# Reading a nanobody interface with an Spx/MgsR family protein

The starting design is a nanobody that sits on a bacterial Spx/MgsR family RNA polymerase-binding regulatory protein through its CDR1 and CDR3 loops. All structures and binding outcomes here are computed predictions, not measurements.

Target sequence: MALTVYGIPTCGTCKKACQWLDSHGIAYSFVNTKLNPPNRETIADWVNTLGAKPMRNTSGQSYRALGDEKKTWTDDQWIDAFAADAMLLKRPLWVKDSQAVLVGFRASDDELKVALG

Starting nanobody: QVQLVETGGGLVQTGGSLRLSCKASGRTFSIHYIGWFRQAPGKERDFVAKINLKSGSTTYADSVKGRFTISRDNASNMVYLLMNNLKPEDTAVYYCAADLAIYEGSTRAEEYFYWGQGTQVTVSS

In silico complex, binder last:
């Protein structure tokens, strides 16, 4: 069983997620997506599993800079956008056994425990 | 819980040497890099050196290349910074810090997840 957390170290939610995992003795790998952006093939697999909508970081300046044409983008166009700018990805993104299972983090969230379970 | 504790700071004359130690304790399996940073009064934390705990690969700031050596002892969860030919501009509080990234580790302080309390190094003229 392999758990990978994709995120950005300066993101408070990502720090809390890793600290939560450490405190519970859960093994994982952390990938800094700013330094090591996922390639297009990896992002496509995630979008095919989760859908593009839950993966969008809609609160950041990268998203606001995209203009109105993003409202008509296909999944392929979103995959291209995510590959071009990892700041558009909502984080943390959780991958269990090479399959994306969840985006975001709330320590009391039963969804997280089930997804990791 | 991860804790990092630095030891080995002190007062030394120009040209002298010190060895700093960083002890990692707690649930440390998530740590892939240990980095040393330093902070002079009124300045930001500057990168000094980092080591990949698995491979042993090292990276140094240009200002310390050839003078400082970072090394590890995984059996004791220790990382060392050997500082030779010290200069007054090396005077700072030295921090060890942990980076959790599995690929290329960071040289930016804000990307480190856990920090020690720091140890003072003072290099007199």
């Amino acid at each position: 069983m392999a758990l990978t957390v994709y995120g950005i170290p300066t993101c408070g939610t990502c720090k809390k997620a890793c600290q939560w995992l450490d405190s519970h003795g859960i093994a994982y790998s952390f990938v800094n997506t700013k330094l090591n952006p996922p390639n297009r093939e990896t992002i496509a697999d995630w979008v095919n599993t989760l859908g593009a909508k839950p993966m969008r970081n809609t609160s950041g300046q990268s998203y606001r800079a995209l203009g109105d044409e993003k409202k008509t983008w296909t999944d392929d166009q979103w995959i291209d956008a995510f590959a071009a700018d990892a700041m558009l990805l909502k984080r943390p993104l959780w991958v269990k056994d090479s399959q994306a299972v969840l985006v975001g983090f709330r320590a009391s969230d039963d969804e997280l425990k089930v997804a990791l379970g | 819980q991860v804790q990092l504790v630095e030891t080995g700071g002190g007062l030394v004359q120009t040209g002298g040497s010190l060895r700093l130690s960083c002890k990692a304790s707690g649930r440390t399996f998530s740590i892939h890099y240990i980095g040393w940073f330093r902070q002079a009064p009124g300045k930001e934390r500057d990168f000094v050196a980092k080591i990949n705990l698995k491979s042993g690969s090292t990276t140094y700031a240009d200002s310390v290349k050839g003078r400082f050596t970072i090394s590890r002892d995984n059996a004791s969860n220790m990382v060392y910074l050997l500082m030779n030919n010290l200069k007054p501009e090396d005077t700072a509080v030295y921090y060890c810090a942990a980076d959790l990234a599995i690929y290329e580790g960071s040289t930016r302080a804000e990307e480190y997840f856990y920090w020690g309390q720091g140890t003072q190094v003072t290099v007199s003229s």

Numbering runs sequentially along each chain, without an antibody scheme, and every change is in the binder.

In CDR3, Ile102 makes a backbone-to-backbone hydrogen bond with target Phe30, on the strand spanning Ser29 to Asn32. Binder Phe113 rests against target Pro9, Lys15, Cys18 and Phe30, while CDR1 meets the target between Asp22 and Tyr28.

## Along the target strand

The first mutant changes glutamate 104 to lysine, at a CDR3 position that grazes target Leu35 and Asn36. It is expected to enhance affinity greatly and becomes the running best. Lys104 makes a backbone hydrogen bond to target Asn36, and binder Ala101 gains contact with target Phe30, although binder Arg27 loses its hydrogen bond to target Ser23. No salt bridge appears, so lysine may work by helping the loop settle.

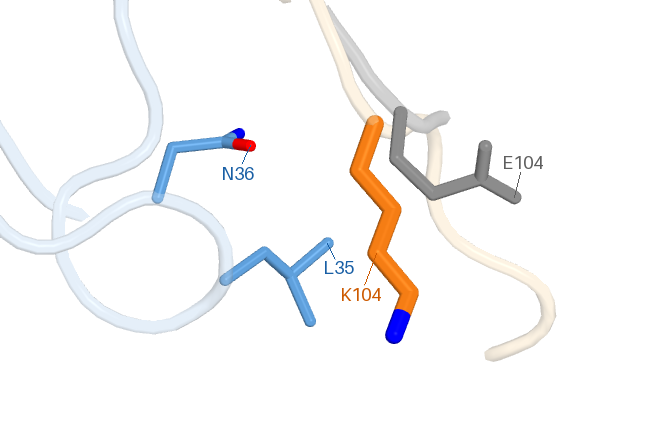
Glutamate 104 to lysine beside target Leu35 and Asn36, with the old side chain gray, the new one orange and target residues blue. These views use one predicted model apiece and draw its polar contacts as dashes; the text follows the consensus of the predictions, so the two can differ.

Next comes isoleucine 102 to valine, where the side chain lies against target Ser29 and Val31. The mutant ranks about level with the running best and is not kept. Valine preserves these contacts and the backbone bond, suggesting that either beta-branched residue suits the strand.

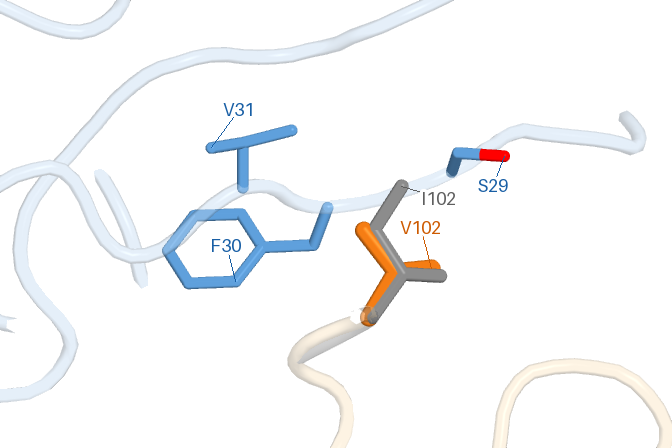
Isoleucine 102 to valine, with target Ser29, Phe30 and Val31.

The following mutant combines lysine 104 to tyrosine, glutamate 111 to threonine and phenylalanine 113 to leucine. Lys104 and Glu111 hydrogen-bond to target Asn36 and Asn32 respectively, and Phe113 covers the patch around target Cys18. It scores far below the running best. No reliable pose emerges, and the blame cannot be divided.

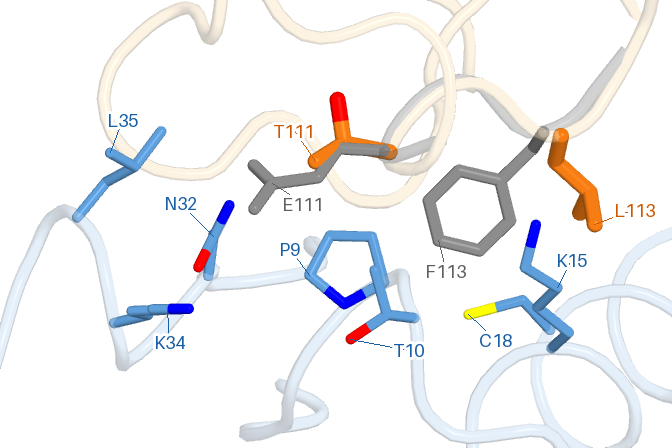
Phenylalanine 113 to leucine and glutamate 111 to threonine, overlaid on the earlier pose near target Pro9, Cys18 and Asn32.

Arginine 27 to glutamine, tyrosine 103 to threonine and serine 106 to proline come together. Arg27 touches target Gly25, Tyr103 lies against target Val31 and Asn36, and Ser106 brushes target Leu35. The predicted effect is strongly negative. The binder's placement becomes uncertain, perhaps because an aromatic surface is lost or proline constrains the loop.

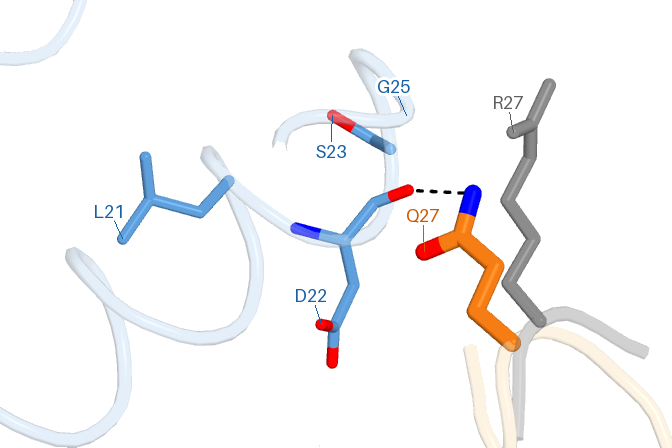
Arginine 27 to glutamine, near target Asp22, Ser23 and Gly25.

## Between strand and helix

Tyrosine 33 to tryptophan, at a CDR1 position without steady target contact, is paired with alanine 101 to serine, beside target Phe30. The pair ranks better and is carried forward. Ser101 keeps that contact and hydrogen-bonds to the backbone of target Asn32, while Trp33 remains unengaged. Binder Arg27 regains its bond to target Ser23, and binder Leu100 reaches target Phe30. The new hydroxyl is a plausible contributor, but neither change is tested alone.

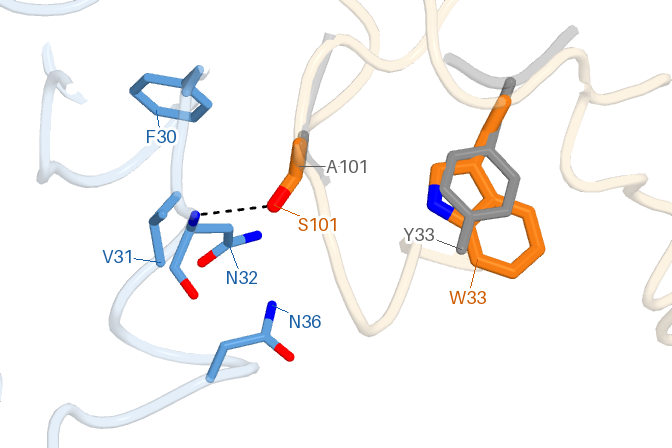
Alanine 101 to serine and tyrosine 33 to tryptophan, with target Phe30 and Asn32.

Leucine 100 to arginine replaces a hydrophobic side chain lying against target Cys18 and Phe30. It is expected to reduce affinity and is set aside. Arginine keeps those contacts, adding a salt bridge to target Asp22 and a hydrogen bond to target Tyr28. However, binder Ser101 and Phe113 lose their packing against target Phe30, and binder Arg27 leaves target Gly25. The disturbed packing may outweigh the polar gains.

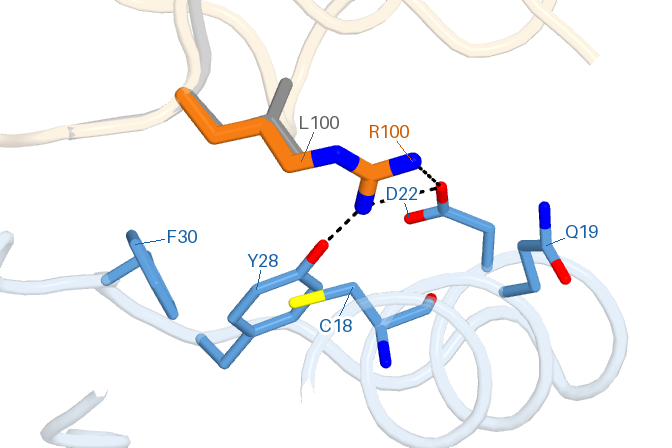
Leucine 100 to arginine, among target Cys18, Asp22, Tyr28 and Phe30.

The next mutant combines leucine 100 to arginine with phenylalanine 113 to tryptophan. Both old residues touch target Cys18 and Phe30, and Phe113 also reaches target Pro9 and Lys15. It scores above the running best and replaces it. Arg100 again bonds to target Asp22 and Tyr28, but now leaves target Cys18 and Phe30 to Trp113. Binder Gln1 gains contact with target Asp22, while CDR1 loses contacts through Arg27 and Ser30.

Since arginine alone ranks worse, tryptophan makes the difference in this pairing. Its larger ring may cover the hydrophobic patch well enough to free arginine for polar partners.

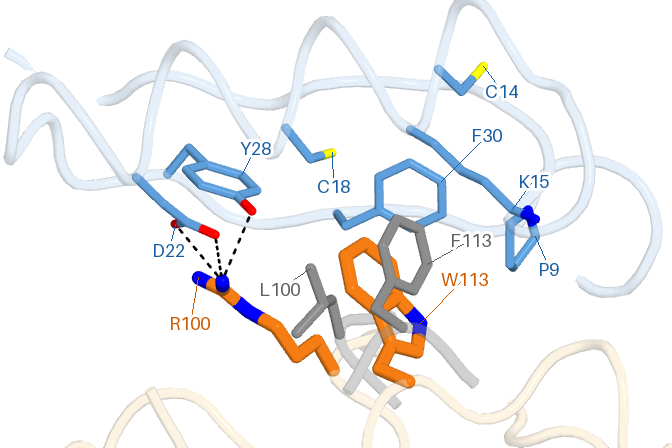
Phenylalanine 113 to tryptophan and leucine 100 to arginine, with target Cys18, Asp22, Tyr28 and Phe30.

Serine 101 to asparagine alters a residue that now only skims target Pro9, Phe30 and Asn32. This change is expected to hurt considerably. Asn101 hydrogen-bonds to target Asn36 and the backbone of target Asn32, but binder Lys104 loses its packing against Asn36. The larger side chain may be competing with its neighbour, a reminder that an extra hydrogen bond need not be a net gain.

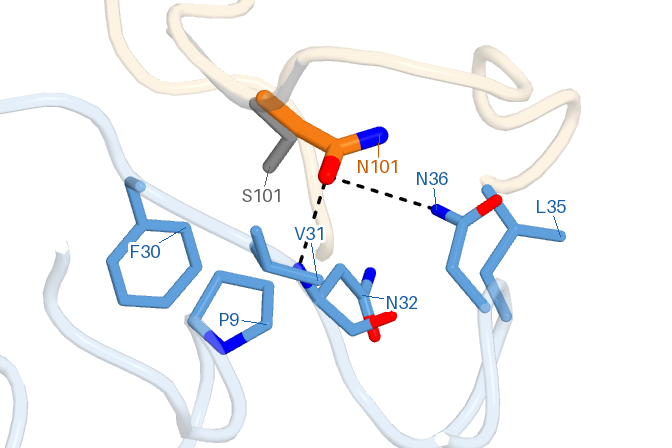
Serine 101 to asparagine, near target Phe30, Asn32 and Asn36.

## The periphery and the target loops

Serine 55 to aspartate adds a charge in CDR2, where the serine has no lasting target contact. The predicted effect is neutral, and the running best stays. Aspartate likewise finds no target partner, which probably explains the result.

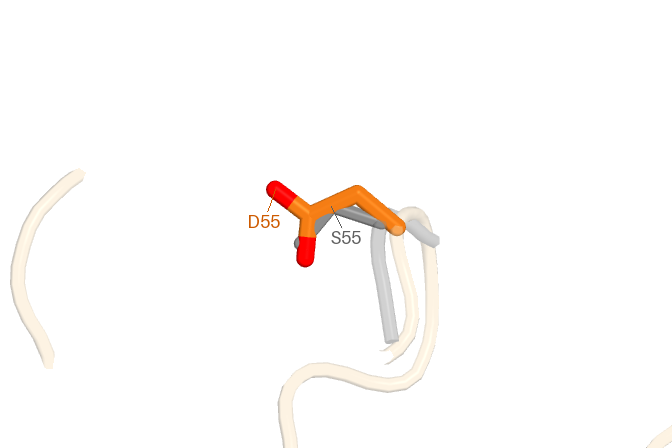
Serine 55 to aspartate, with no target residue near enough to draw.

Serine 55 to aspartate then joins isoleucine 102 to valine and threonine 107 to serine. Of the old residues, only Ile102 engages the target, along its strand. The ranking is essentially unchanged, and nothing is kept. Val102 loses target Ser29 but retains target Val31 and the backbone bond, which may matter more.

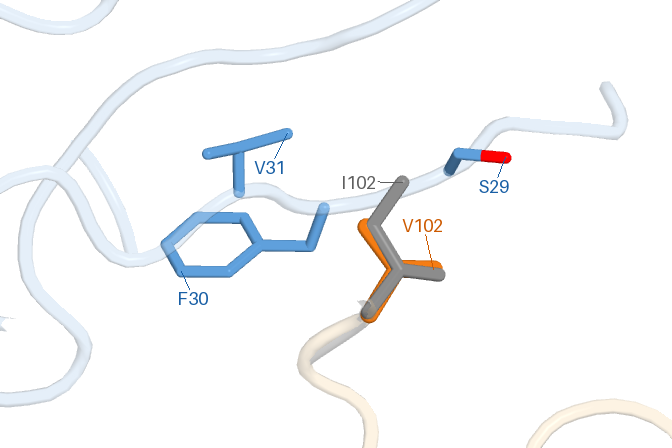
Isoleucine 102 to valine, against target Ser29, Phe30 and Val31.

Another mutant carries serine 106 to isoleucine, arginine 108 to lysine and glutamate 110 to tyrosine. Ser106 grazes target Leu35, Arg108 sits near the similarly charged target Lys34, and Glu110 touches target Thr10. It ranks far worse. Without a dependable pose, contacts cannot explain why.

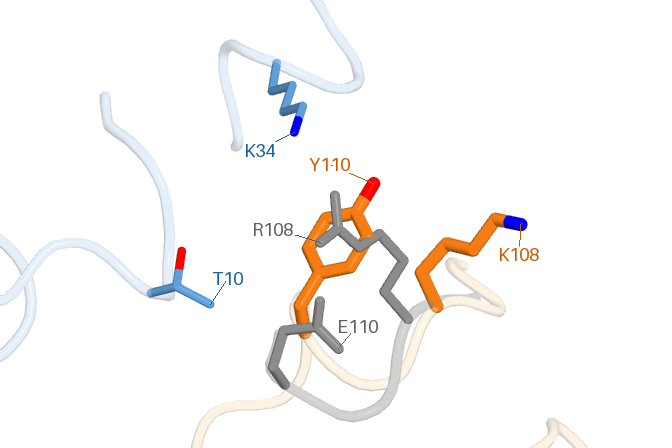
Glutamate 110 to tyrosine and arginine 108 to lysine, with target Thr10 and Lys34.

Lysine 104 to asparagine, arginine 108 to tryptophan and tryptophan 113 to tyrosine follow. Lys104 rests against target Leu35 and Asn36, Arg108 neighbours target Lys34, and Trp113 covers target Cys18 and Phe30. The combination is expected to reduce affinity sharply. Its pose is unresolved, though lost packing could outweigh any relief of charge repulsion.

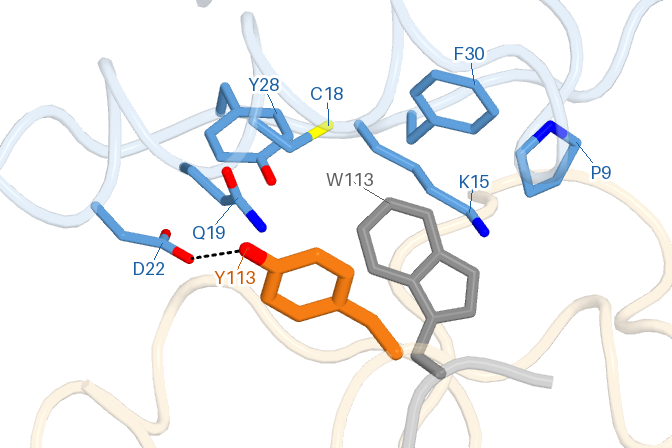
Tryptophan 113 to tyrosine, near target Pro9, Cys18 and Phe30.

Phenylalanine 29 to glutamate, lysine 54 to arginine and threonine 107 to serine alter all three loops, at positions with no steady target contact in the running best. The predicted effect is positive, and all are carried forward. The new residues do not engage the target either, but binder Trp113 gains contact with target Pro9. The benefit may be indirect and cannot be assigned to any one change.

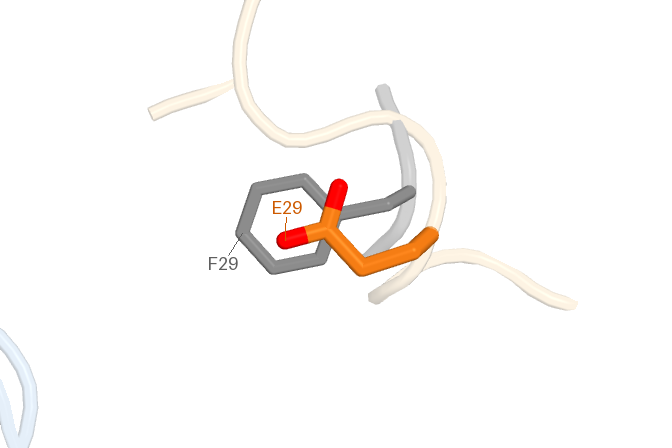
Phenylalanine 29 to glutamate, with no target residue within drawing range.

## The CDR3 contact face

Lysine 104 to glutamate, serine 106 to proline and tryptophan 113 to methionine are tried together. Lys104 holds target Leu35 and Asn36, Ser106 skims that leucine, and Trp113 spans target Pro9, Cys18 and Phe30. The mutant scores well below the running best and cannot be placed with confidence. This fits the earlier preference for lysine over glutamate, although the other changes may contribute.

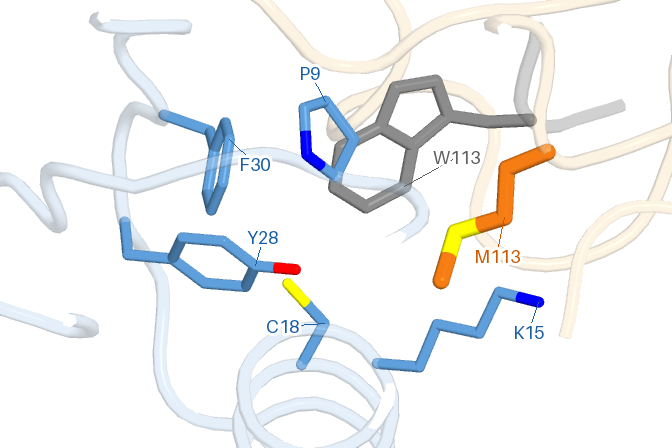
Tryptophan 113 to methionine, beside target Pro9, Cys18 and Phe30.

Lysine 104 to glutamine accompanies glutamate 111 to arginine. Lys104 bonds to target Asn36, while Glu111 touches target Pro9 and bonds to target Asn32. The pair is expected to hurt badly. No trustworthy pose results; one possible factor is that arginine's side chain cannot accept hydrogen bonds as glutamate's does.

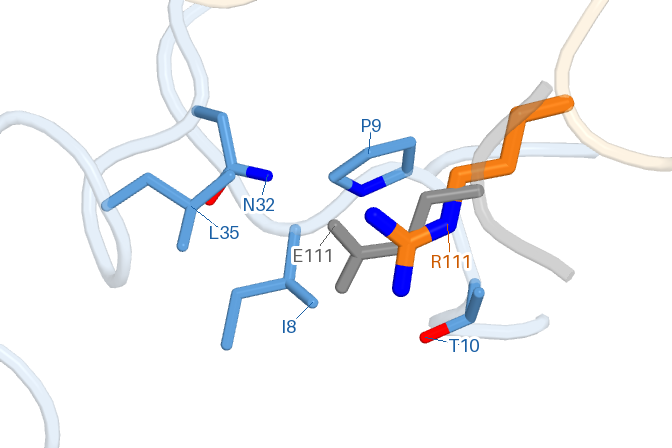
Glutamate 111 to arginine, near target Pro9, Thr10 and Asn32.

Serine 101 to lysine comes with arginine 108 to tyrosine. Ser101 lightly touches target Pro9, Phe30 and Asn32, and Arg108 lies near target Lys34. The mutant ranks much worse and has no clear binding pose. Crowding at position 101 would fit the asparagine result, but lysine's effect is not isolated.

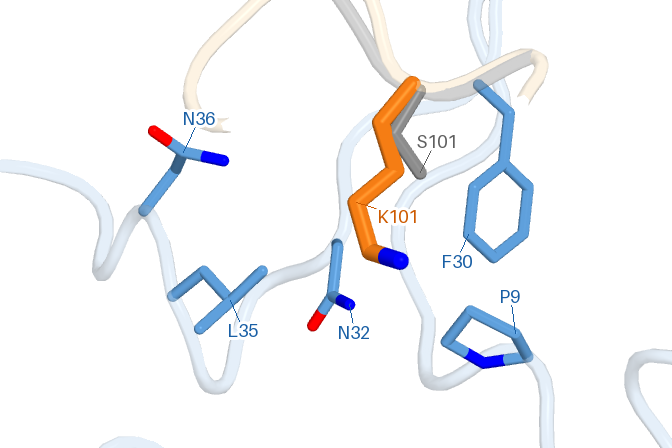
Serine 101 to lysine, overlaid on the earlier pose near target Pro9, Phe30 and Asn32.

## The whole interface

The overall best is the mutant that adds Glu29, Arg54 and Ser107 to the previously retained Trp33, Arg100, Ser101, Lys104 and Trp113. It ranks far better than the start, with a confidently predicted interface.

Final nanobody: QVQLVETGGGLVQTGGSLRLSCKASGRTESIHWIGWFRQAPGKERDFVAKINLRSGSTTYADSVKGRFTISRDNASNMVYLLMNNLKPEDTAVYYCAADRSIYKGSSRAEEYWYWGQGTQVTVSS

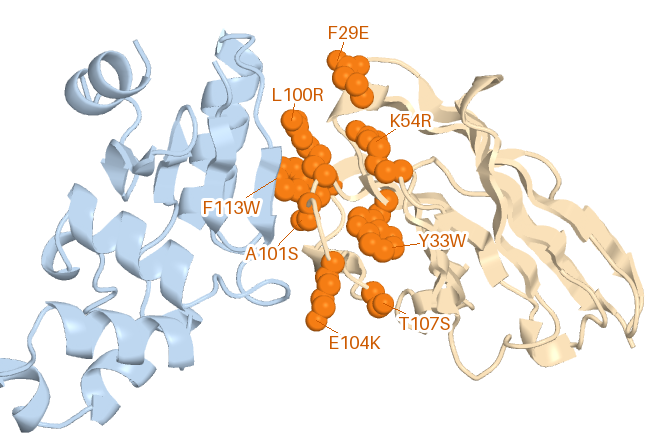
The final complex, with the target pale blue, the binder pale orange and side chains that differ from the start as orange spheres.

The predictions favor an interface carried by CDR3. Along the target strand, they favor isoleucine or valine at binder position 102, a small residue such as serine at 101, and lysine at 104 beside target Leu35 and Asn36. Toward the helix, they favor tryptophan at 113 over target Pro9, Cys18 and Phe30, paired with arginine at 100 reaching target Asp22 and Tyr28.

Binder Tyr103, Glu110 and Glu111 also make contacts and seem worth keeping, as does Arg108 despite its like-charged neighbour, though these are changed only in combinations. The predictions argue against larger side chains at 101, glutamate at 104, arginine at 100 without its tryptophan partner, and, less certainly, proline at 106.